Engineer: The target is a ribosomal protein eL8/eL30/eS12/Gadd45 domain-containing protein: MYGKEIHTVNLDIKTETLVGFALKAGQVVRGFDAVRHAAERNSLSLILIKEEISENSEQKLKRTLKNMNIPICKIKKNRDWKLTWGIETHKILGILKGNLGSSIVKNINAGV

The starting antibody Fv, numbered sequentially along each chain, is: VH: EVQLVESGGGLVQPGGSLRLSCAASEFISDDDLMSWVRQAPGKGLEWVSVIYQSTIIKYADSVKGRFTISRDSSKNTLYLQMNSLRAEDTAVYYCARRDLSGEFHYWGQGTLVTVSS VL: DIQMTQPPSPLFASVGDRVTITCRASQSVGIFLAWYQQKPGKAPKLLIYKTSNLQSGVPSRFSGSGSETEFTLTISSLQPDDFATYYCQQLFDLRATFGQGTKVEIK

Modelled complex:
Amino acid sequence: MYGKEIHTVNLDIKTETLVGFALKAGQVVRGFDAVRHAAERNSLSLILIKEEISENSEQKLKRTLKNMNIPICKIKKNRDWKLTWGIETHKILGILKGNLGSSIVKNINAGV
Amino acid sequence: EVQLVESGGGLVQPGGSLRLSCAASEFISDDDLMSWVRQAPGKGLEWVSVIYQSTIIKYADSVKGRFTISRDSSKNTLYLQMNSLRAEDTAVYYCARRDLSGEFHYWGQGTLVTVSS
Amino acid sequence: DIQMTQPPSPLFASVGDRVTITCRASQSVGIFLAWYQQKPGKAPKLLIYKTSNLQSGVPSRFSGSGSETEFTLTISSLQPDDFATYYCQQLFDLRATFGQGTKVEIK
């Protein structure tokens, strides 16, 4: 089943911290092309997108990933990616598979 | 209230080994980030090692290959196995806990390790 | 590793002074910065977490500000109990490095 609806979430402090750890460890890819490449290699645990991403970019992502079973979360606009993670311009992140990626997905799925 | 108590420090010769323990008064979740931090006499704090969820482990370059962090959830205890000890490893070793969900930091009282001939 | 730099010690001050201690990171650590107070023979005590959040039980004269690479701990009116050494620590990386410390001494 290809992704139909992308849920908007507000990350808790623990998840923000874990994403930071993954970034520092080189376990996050940034931008549409890098995310597409990692998705095609089945190396992603999760995709994060900014709530303010353009409708065109969101639809392009959905089309590109329609046959892939990769979770996508839209992060509320009140989360400043530059201030939180030092990410200046990118609106799409891919969290690579691994121990940190699994912890991030687990914490988001707990919904707390 | 979380209390952390370090033990296992002492006097050891260069090249020797020690195992430090850190006992917690309350359950330590796999979601807690547990660390060792040391402070040489008259010097600043130095991060040594961290463990998160048994499998995510990092070491300071100065101890990598010689020290091993581990935890035993059933005993609420964190360990630091220190091998091939050197004079520069002389320090008070603190156990520290970070509850990532609660944003609190807990420190033990420290245990002194002296590496001297 | 992310290097954390604090001003040279000691910093001399009198009771009642406004004291400002800076901390610089070699790369962005976002908001993931903590401040500790340490007195001789004691374990460090957390003062501020996530740059500006006051830990429970810490007097309101302590405050923190900054982001990314530049951070400040401020004591609005120094008290006798505040003569101590202060450390910043970045918590952005699992390799959570400290600044070298800034000792606040009586003038």

Analyst: All structures and outcomes here are computed rather than measured, so real binding may differ.

Engineer: What would you expect from VH Asp31Tyr?

Analyst: Expect much weaker binding. Asp31 in CDR-H1 forms a salt bridge with target Lys14. Tyrosine removes that charge pairing, which may be why the variant has no reliable docked position.

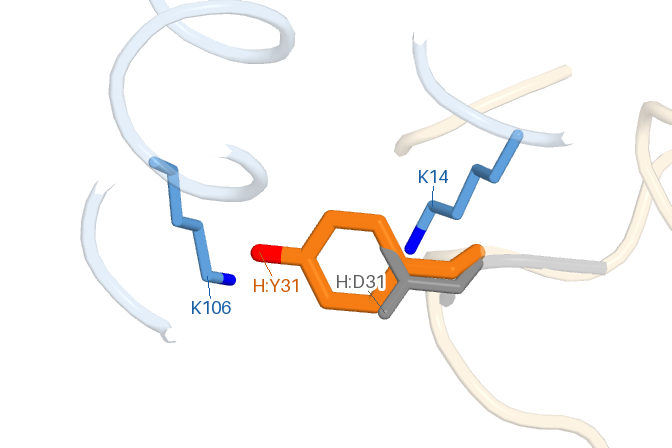
VH Asp31Tyr overlaid on the earlier pose, with the old side chain gray, the new orange, and target Lys14 and Lys106 blue. Here and below, any dashes link polar atoms that lie close in one sampled model; the discussion ignores those that don't recur across predictions.

Engineer: Is VL Ile31Tyr likely to strengthen binding?

Analyst: Yes, it is predicted to, and it becomes the running best. This CDR-L1 position keeps its backbone hydrogen bond with target Leu83. Tyrosine also reaches target Ile13 and Thr84 and hydrogen-bonds to Glu16, so a longer side chain with a polar tip seems to suit this mixed surface.

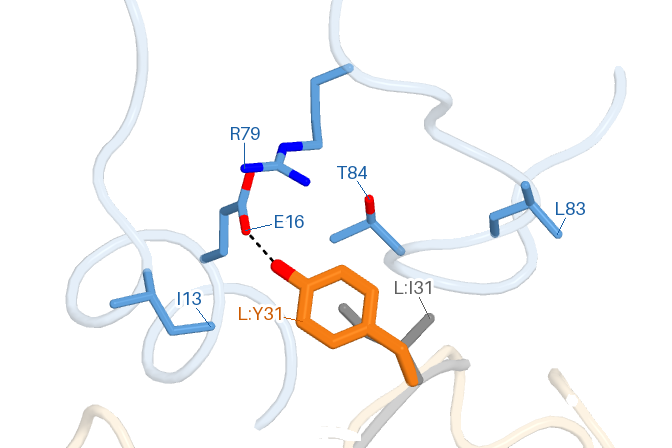
VL Ile31Tyr among target Ile13, Glu16, Leu83 and Thr84.

Engineer: How does VH Ser101Val fare against the running best?

Analyst: It fares far worse in the prediction. Both residues rest against target Ile13, but neighbouring VH Leu100 loses its backbone hydrogen bond to target Thr17, and VH Leu33 leaves target Phe21. Branched valine may distort CDR-H3.

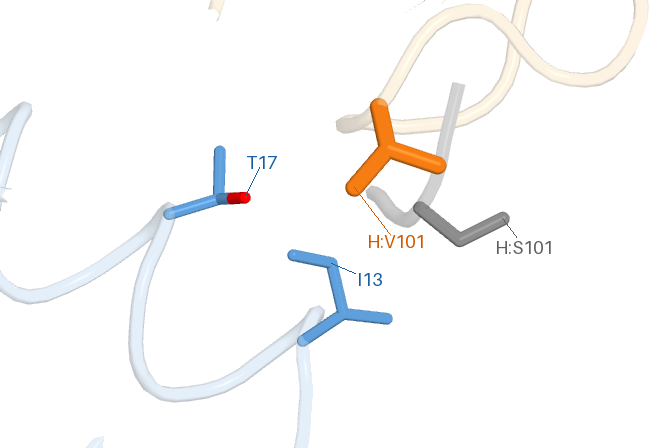
VH Ser101Val beside target Ile13 and Thr17.

Engineer: Comment on whether VL Leu91Asn favours or disfavours binding.

Analyst: As modelled, it does neither, so leucine stays. This CDR-L3 residue only grazes target Thr17 and Phe21, and asparagine still grazes Phe21, suggesting there is little direct contact to lose.

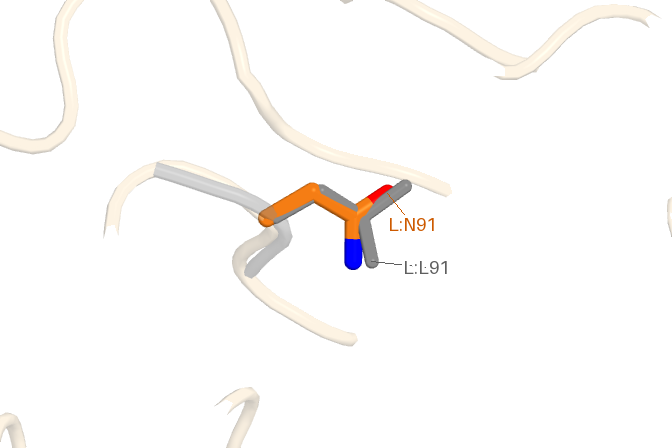
VL Leu91Asn, with no target residue close enough to draw.

Engineer: Is VH Tyr52Phe/Gln53Glu with VL Leu91Gly expected to enhance or reduce affinity?

Analyst: It is expected to reduce it greatly. The two CDR-H2 positions keep their contacts with target Leu18 and Ser103, but VH Leu100 comes away from Leu18. Glycine might loosen CDR-L3, though no single change can be blamed.

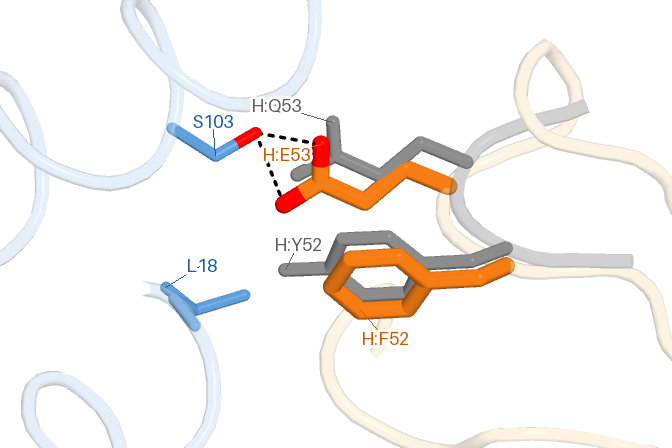
VH Tyr52Phe/Gln53Glu beside target Leu18 and Ser103.

Engineer: What would you expect if VL Leu91Val were applied?

Analyst: Expect weaker binding. Valine skims target Phe21, as the tolerated asparagine does, so that contact explains little. Further away, VL Glu68 leaves target Leu83 and sits near target Glu88, where like charges may repel.

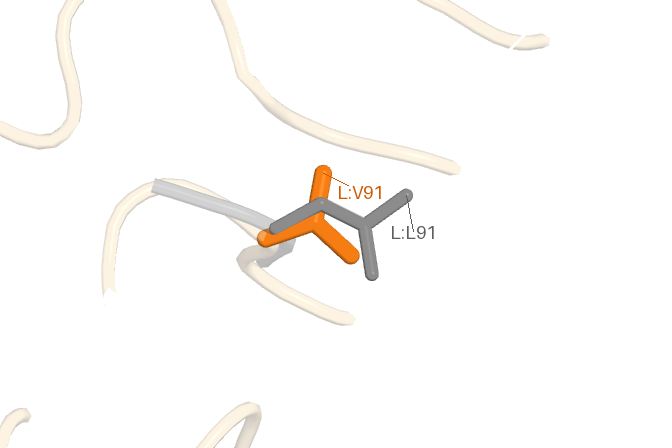
VL Leu91Val, with no target residue within drawing range.

Engineer: Is VL Leu91Trp/Asp93Tyr/Leu94Phe likely to strengthen binding?

Analyst: No, predicted binding is far weaker. Trp91 remains marginal, and Phe94 meets target Phe21 as leucine does. Tyr93 still lies against target Lys24 but cannot make aspartate's salt bridge. The lost charge or crowding from three new aromatics could be responsible.

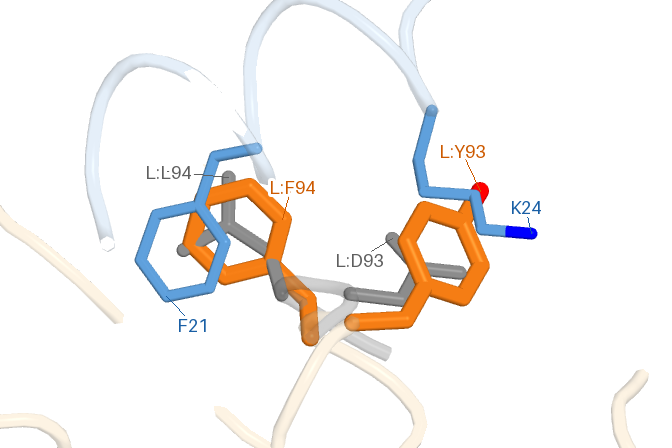
VL Asp93Tyr/Leu94Phe beside target Phe21 and Lys24.

Engineer: Briefly, how does VH Ile28Thr/Tyr52Phe/His105Asn fare?

Analyst: About equally in the prediction, so the running best stands. Positions 28 and 105 have no lasting target contact before or after. Phe52 covers target Leu18 as tyrosine does, suggesting the hydroxyl is dispensable.

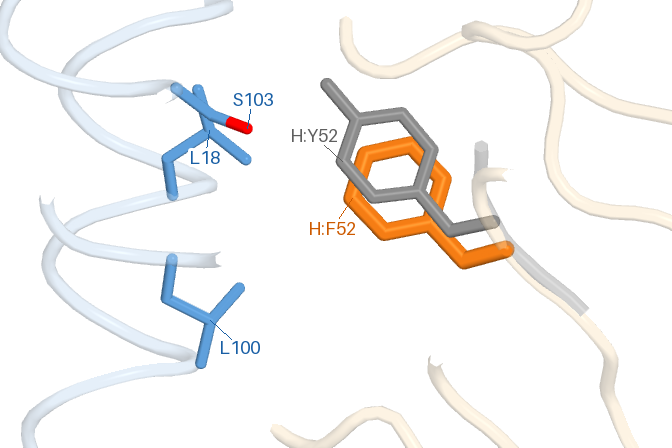
VH Tyr52Phe near target Leu18, Leu100 and Ser103.

Engineer: Does VH Arg98Gln/His105Asn with VL Tyr31Arg favour or disfavour binding?

Analyst: It strongly disfavours predicted binding, and the antibody's placement becomes uncertain. Neither original VH residue steadily touches the target, while VL Tyr31 supplies ring packing and a hydrogen bond to target Glu16. Losing those may hurt, but the changes cannot be separated.

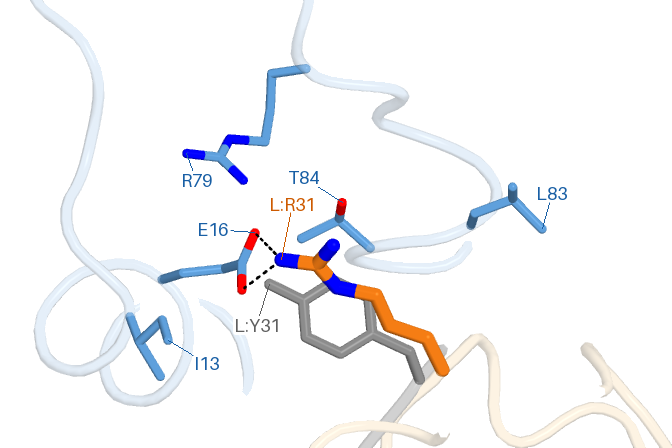
VL Tyr31Arg with target Ile13, Glu16, Arg79, Leu83 and Thr84.

Engineer: Is VH Gln53Asn/Ser101Asp with VL Tyr31Asn expected to be affinity-enhancing or affinity-reducing?

Analyst: Expected to be sharply reducing. The VH positions still reach target Ser103 and Ile13. VL Asn31 keeps the backbone bond to target Leu83 but loses tyrosine's contacts with Ile13, Glu16 and Thr84. It may be too short, and VH Asp101 may also sit poorly against nonpolar Ile13.

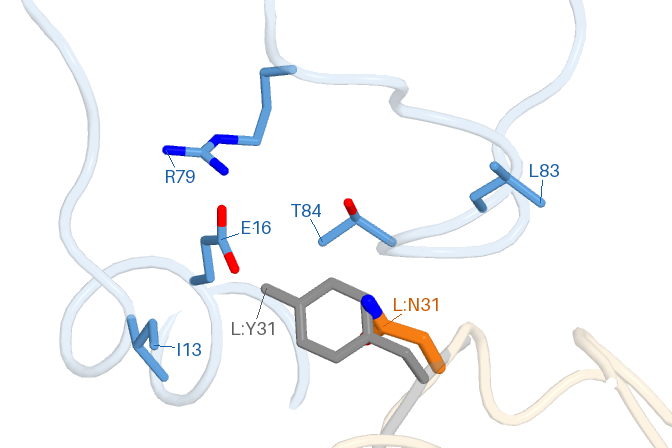
VL Tyr31Asn among target Ile13, Glu16, Leu83 and Thr84.

Engineer: What would you expect from VL Gly30Val/Leu91Met/Phe92Ser?

Analyst: Expect weaker binding. Phe92 nestles against target Gly20, Lys24 and Trp85, whereas serine only brushes the surface, as do Val30 and Met91. The target's glycine plausibly leaves a hollow that a ring fills better, though this variant does not isolate that.

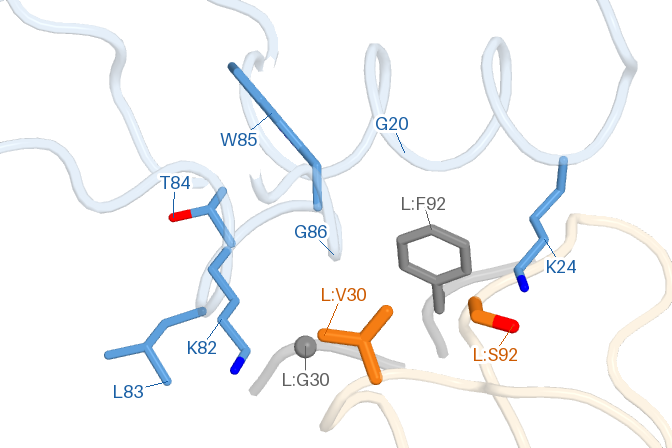
VL Gly30Val/Phe92Ser near target Gly20, Lys24, Thr84 and Trp85.

Engineer: Is VH Arg98Glu likely to strengthen binding?

Analyst: No, it is predicted to weaken it severely, leaving no dependable binding pose. Arg98 has no stable target contact, so the contacts do not explain this. Reversing its charge might disturb the shape of CDR-H3.

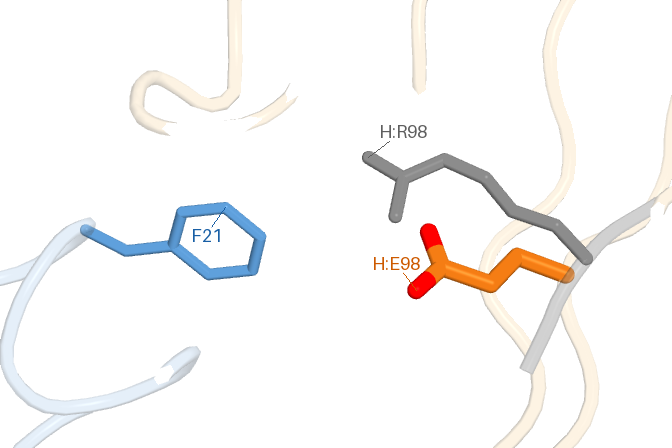
VH Arg98Glu overlaid on the earlier pose, near target Phe21.

Engineer: How does VL Gly30Ser/Phe32Pro/Asp93Glu compare with the running best?

Analyst: It is predicted to fare far worse, without a settled pose. Phe32 normally spans target Ile13, Glu16, Thr17 and Thr84. Proline removes that aromatic surface and constrains the backbone, a plausible cause, although replacing flexible Gly30 or lengthening the acid that pairs with target Lys24 could contribute.

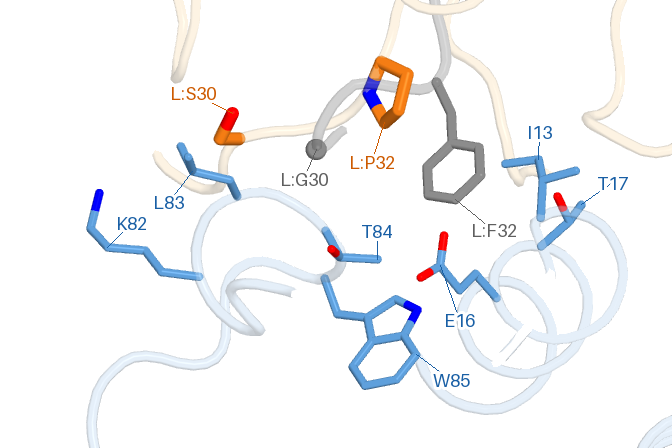
VL Gly30Ser/Phe32Pro overlaid on the earlier pose, near target Ile13, Glu16, Thr17 and Thr84.

Engineer: Comment on whether VH Tyr52Phe/Gln53Glu/Gly102Thr favours or disfavours binding.

Analyst: It favours predicted binding, and all three changes enter the running best. Phe52 stays on target Leu18. Glu53 keeps the hydrogen bond to target Ser103 and adds a salt bridge to Lys106. VH Asp30 and Asp31 between them engage target Lys14 and Lys106, perhaps outweighing lost hydrogen bonds to target Asn99 and Thr17.

Thr102, like the glycine, has no persistent target contact. Since the same CDR-H2 pair fares far worse alongside VL Leu91Gly, the credit belongs to the combination.

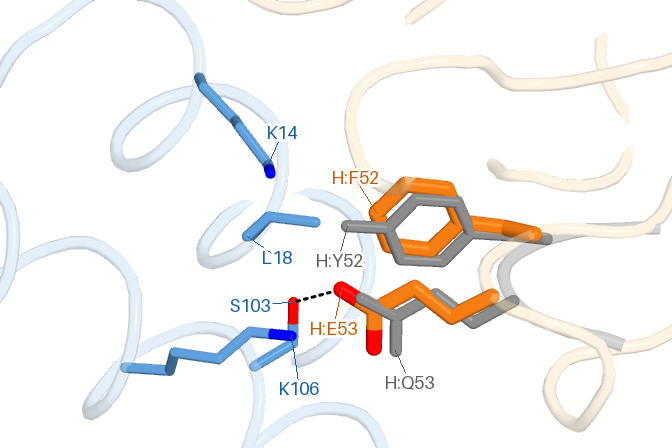
VH Tyr52Phe/Gln53Glu with target Lys14, Leu18, Ser103 and Lys106.

Engineer: Is VH Leu100Trp expected to enhance or reduce affinity?

Analyst: It is expected to reduce it. Tryptophan keeps the contact with target Lys14 and adds Thr17, but VH Asp30 loses its bonds to target Lys14 and Lys106. The bulk may displace that polar network.

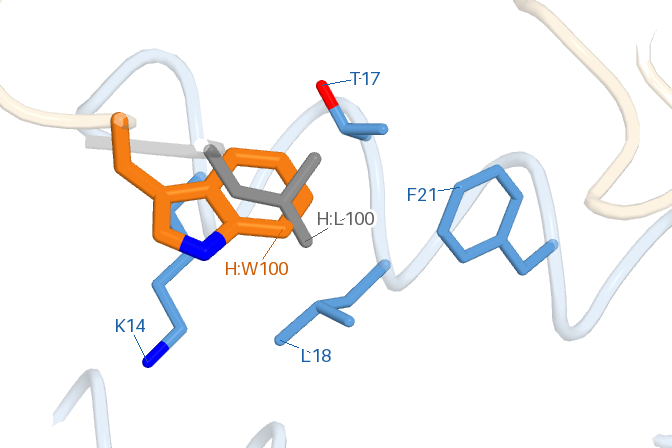
VH Leu100Trp among target Lys14, Thr17, Leu18 and Phe21.

Engineer: What would you expect with VH Thr55Val?

Analyst: Expect roughly unchanged binding, so threonine stays. Valine sits more snugly against target Asn99, but nonpolar contact with a polar amide probably earns little.

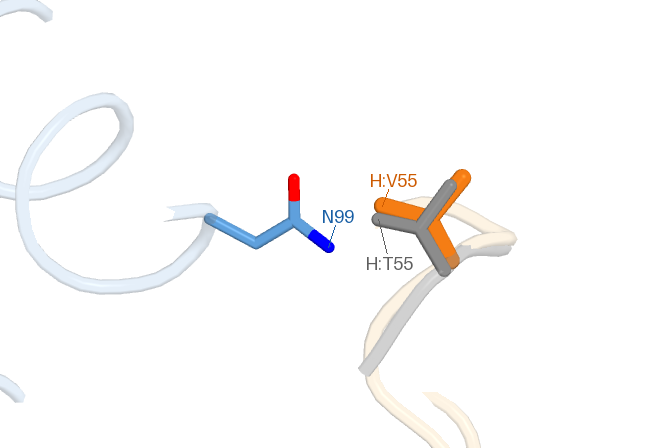
VH Thr55Val beside target Asn99.

Engineer: Is VH Leu33Phe with VL Tyr31Val/Phe92Thr likely to strengthen binding?

Analyst: No, modelled binding is much weaker. VH Phe33 still meets target Phe21, but VL Val31 loses the hydrogen bonds to target Glu16 and Leu83. VL Thr92 keeps target Lys24 while giving up Gly20 and Trp85. Shrinking both aromatics is a plausible cause, with their shares unknown.

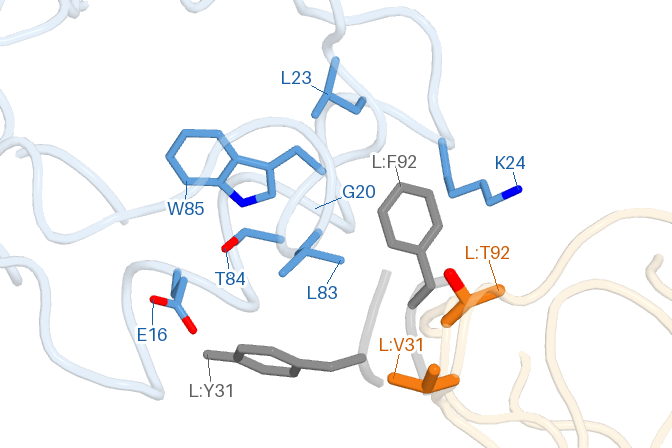
VL Tyr31Val/Phe92Thr near target Glu16, Gly20, Lys24, Leu83 and Trp85.

Engineer: Which design is best overall?

Analyst: The one carrying VL Ile31Tyr and VH Tyr52Phe/Gln53Glu/Gly102Thr. Its interface is confidently modelled, and it is predicted to bind far better than the start: VH: EVQLVESGGGLVQPGGSLRLSCAASEFISDDDLMSWVRQAPGKGLEWVSVIFESTIIKYADSVKGRFTISRDSSKNTLYLQMNSLRAEDTAVYYCARRDLSTEFHYWGQGTLVTVSS VL: DIQMTQPPSPLFASVGDRVTITCRASQSVGYFLAWYQQKPGKAPKLLIYKTSNLQSGVPSRFSGSGSETEFTLTISSLQPDDFATYYCQQLFDLRATFGQGTKVEIK

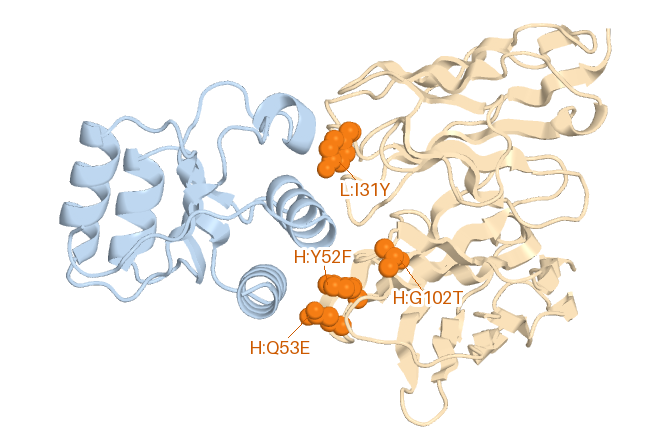
The final complex, with the target pale blue, the binder pale orange and side chains that differ from the start as orange spheres.

Engineer: What does this target want from a binder?

Analyst: The predictions favour acids facing its lysines: VH Asp31 at target Lys14, VH Asp30 and Glu53 at target Lys106, VL Asp93 at target Lys24, and VL Glu68 at target Lys82.

They also favour aromatics on VL: Tyr31 bonding to target Glu16 and Leu83, Phe32 over target Thr17 and Thr84, and Phe92 against target Gly20 and Trp85. Nonpolar side chains complete the interface, with VH Phe52 on target Leu18, VH Ile56 on target Leu100, and VH Leu33 and VL Leu94 on target Phe21.

They argue against tyrosine at VH 31, charge reversal at VH 98, tryptophan at VH 100, and valine at VH 101 or VL 91. Shrinking the VL aromatics also looks unfavourable, though that evidence comes only from combined changes.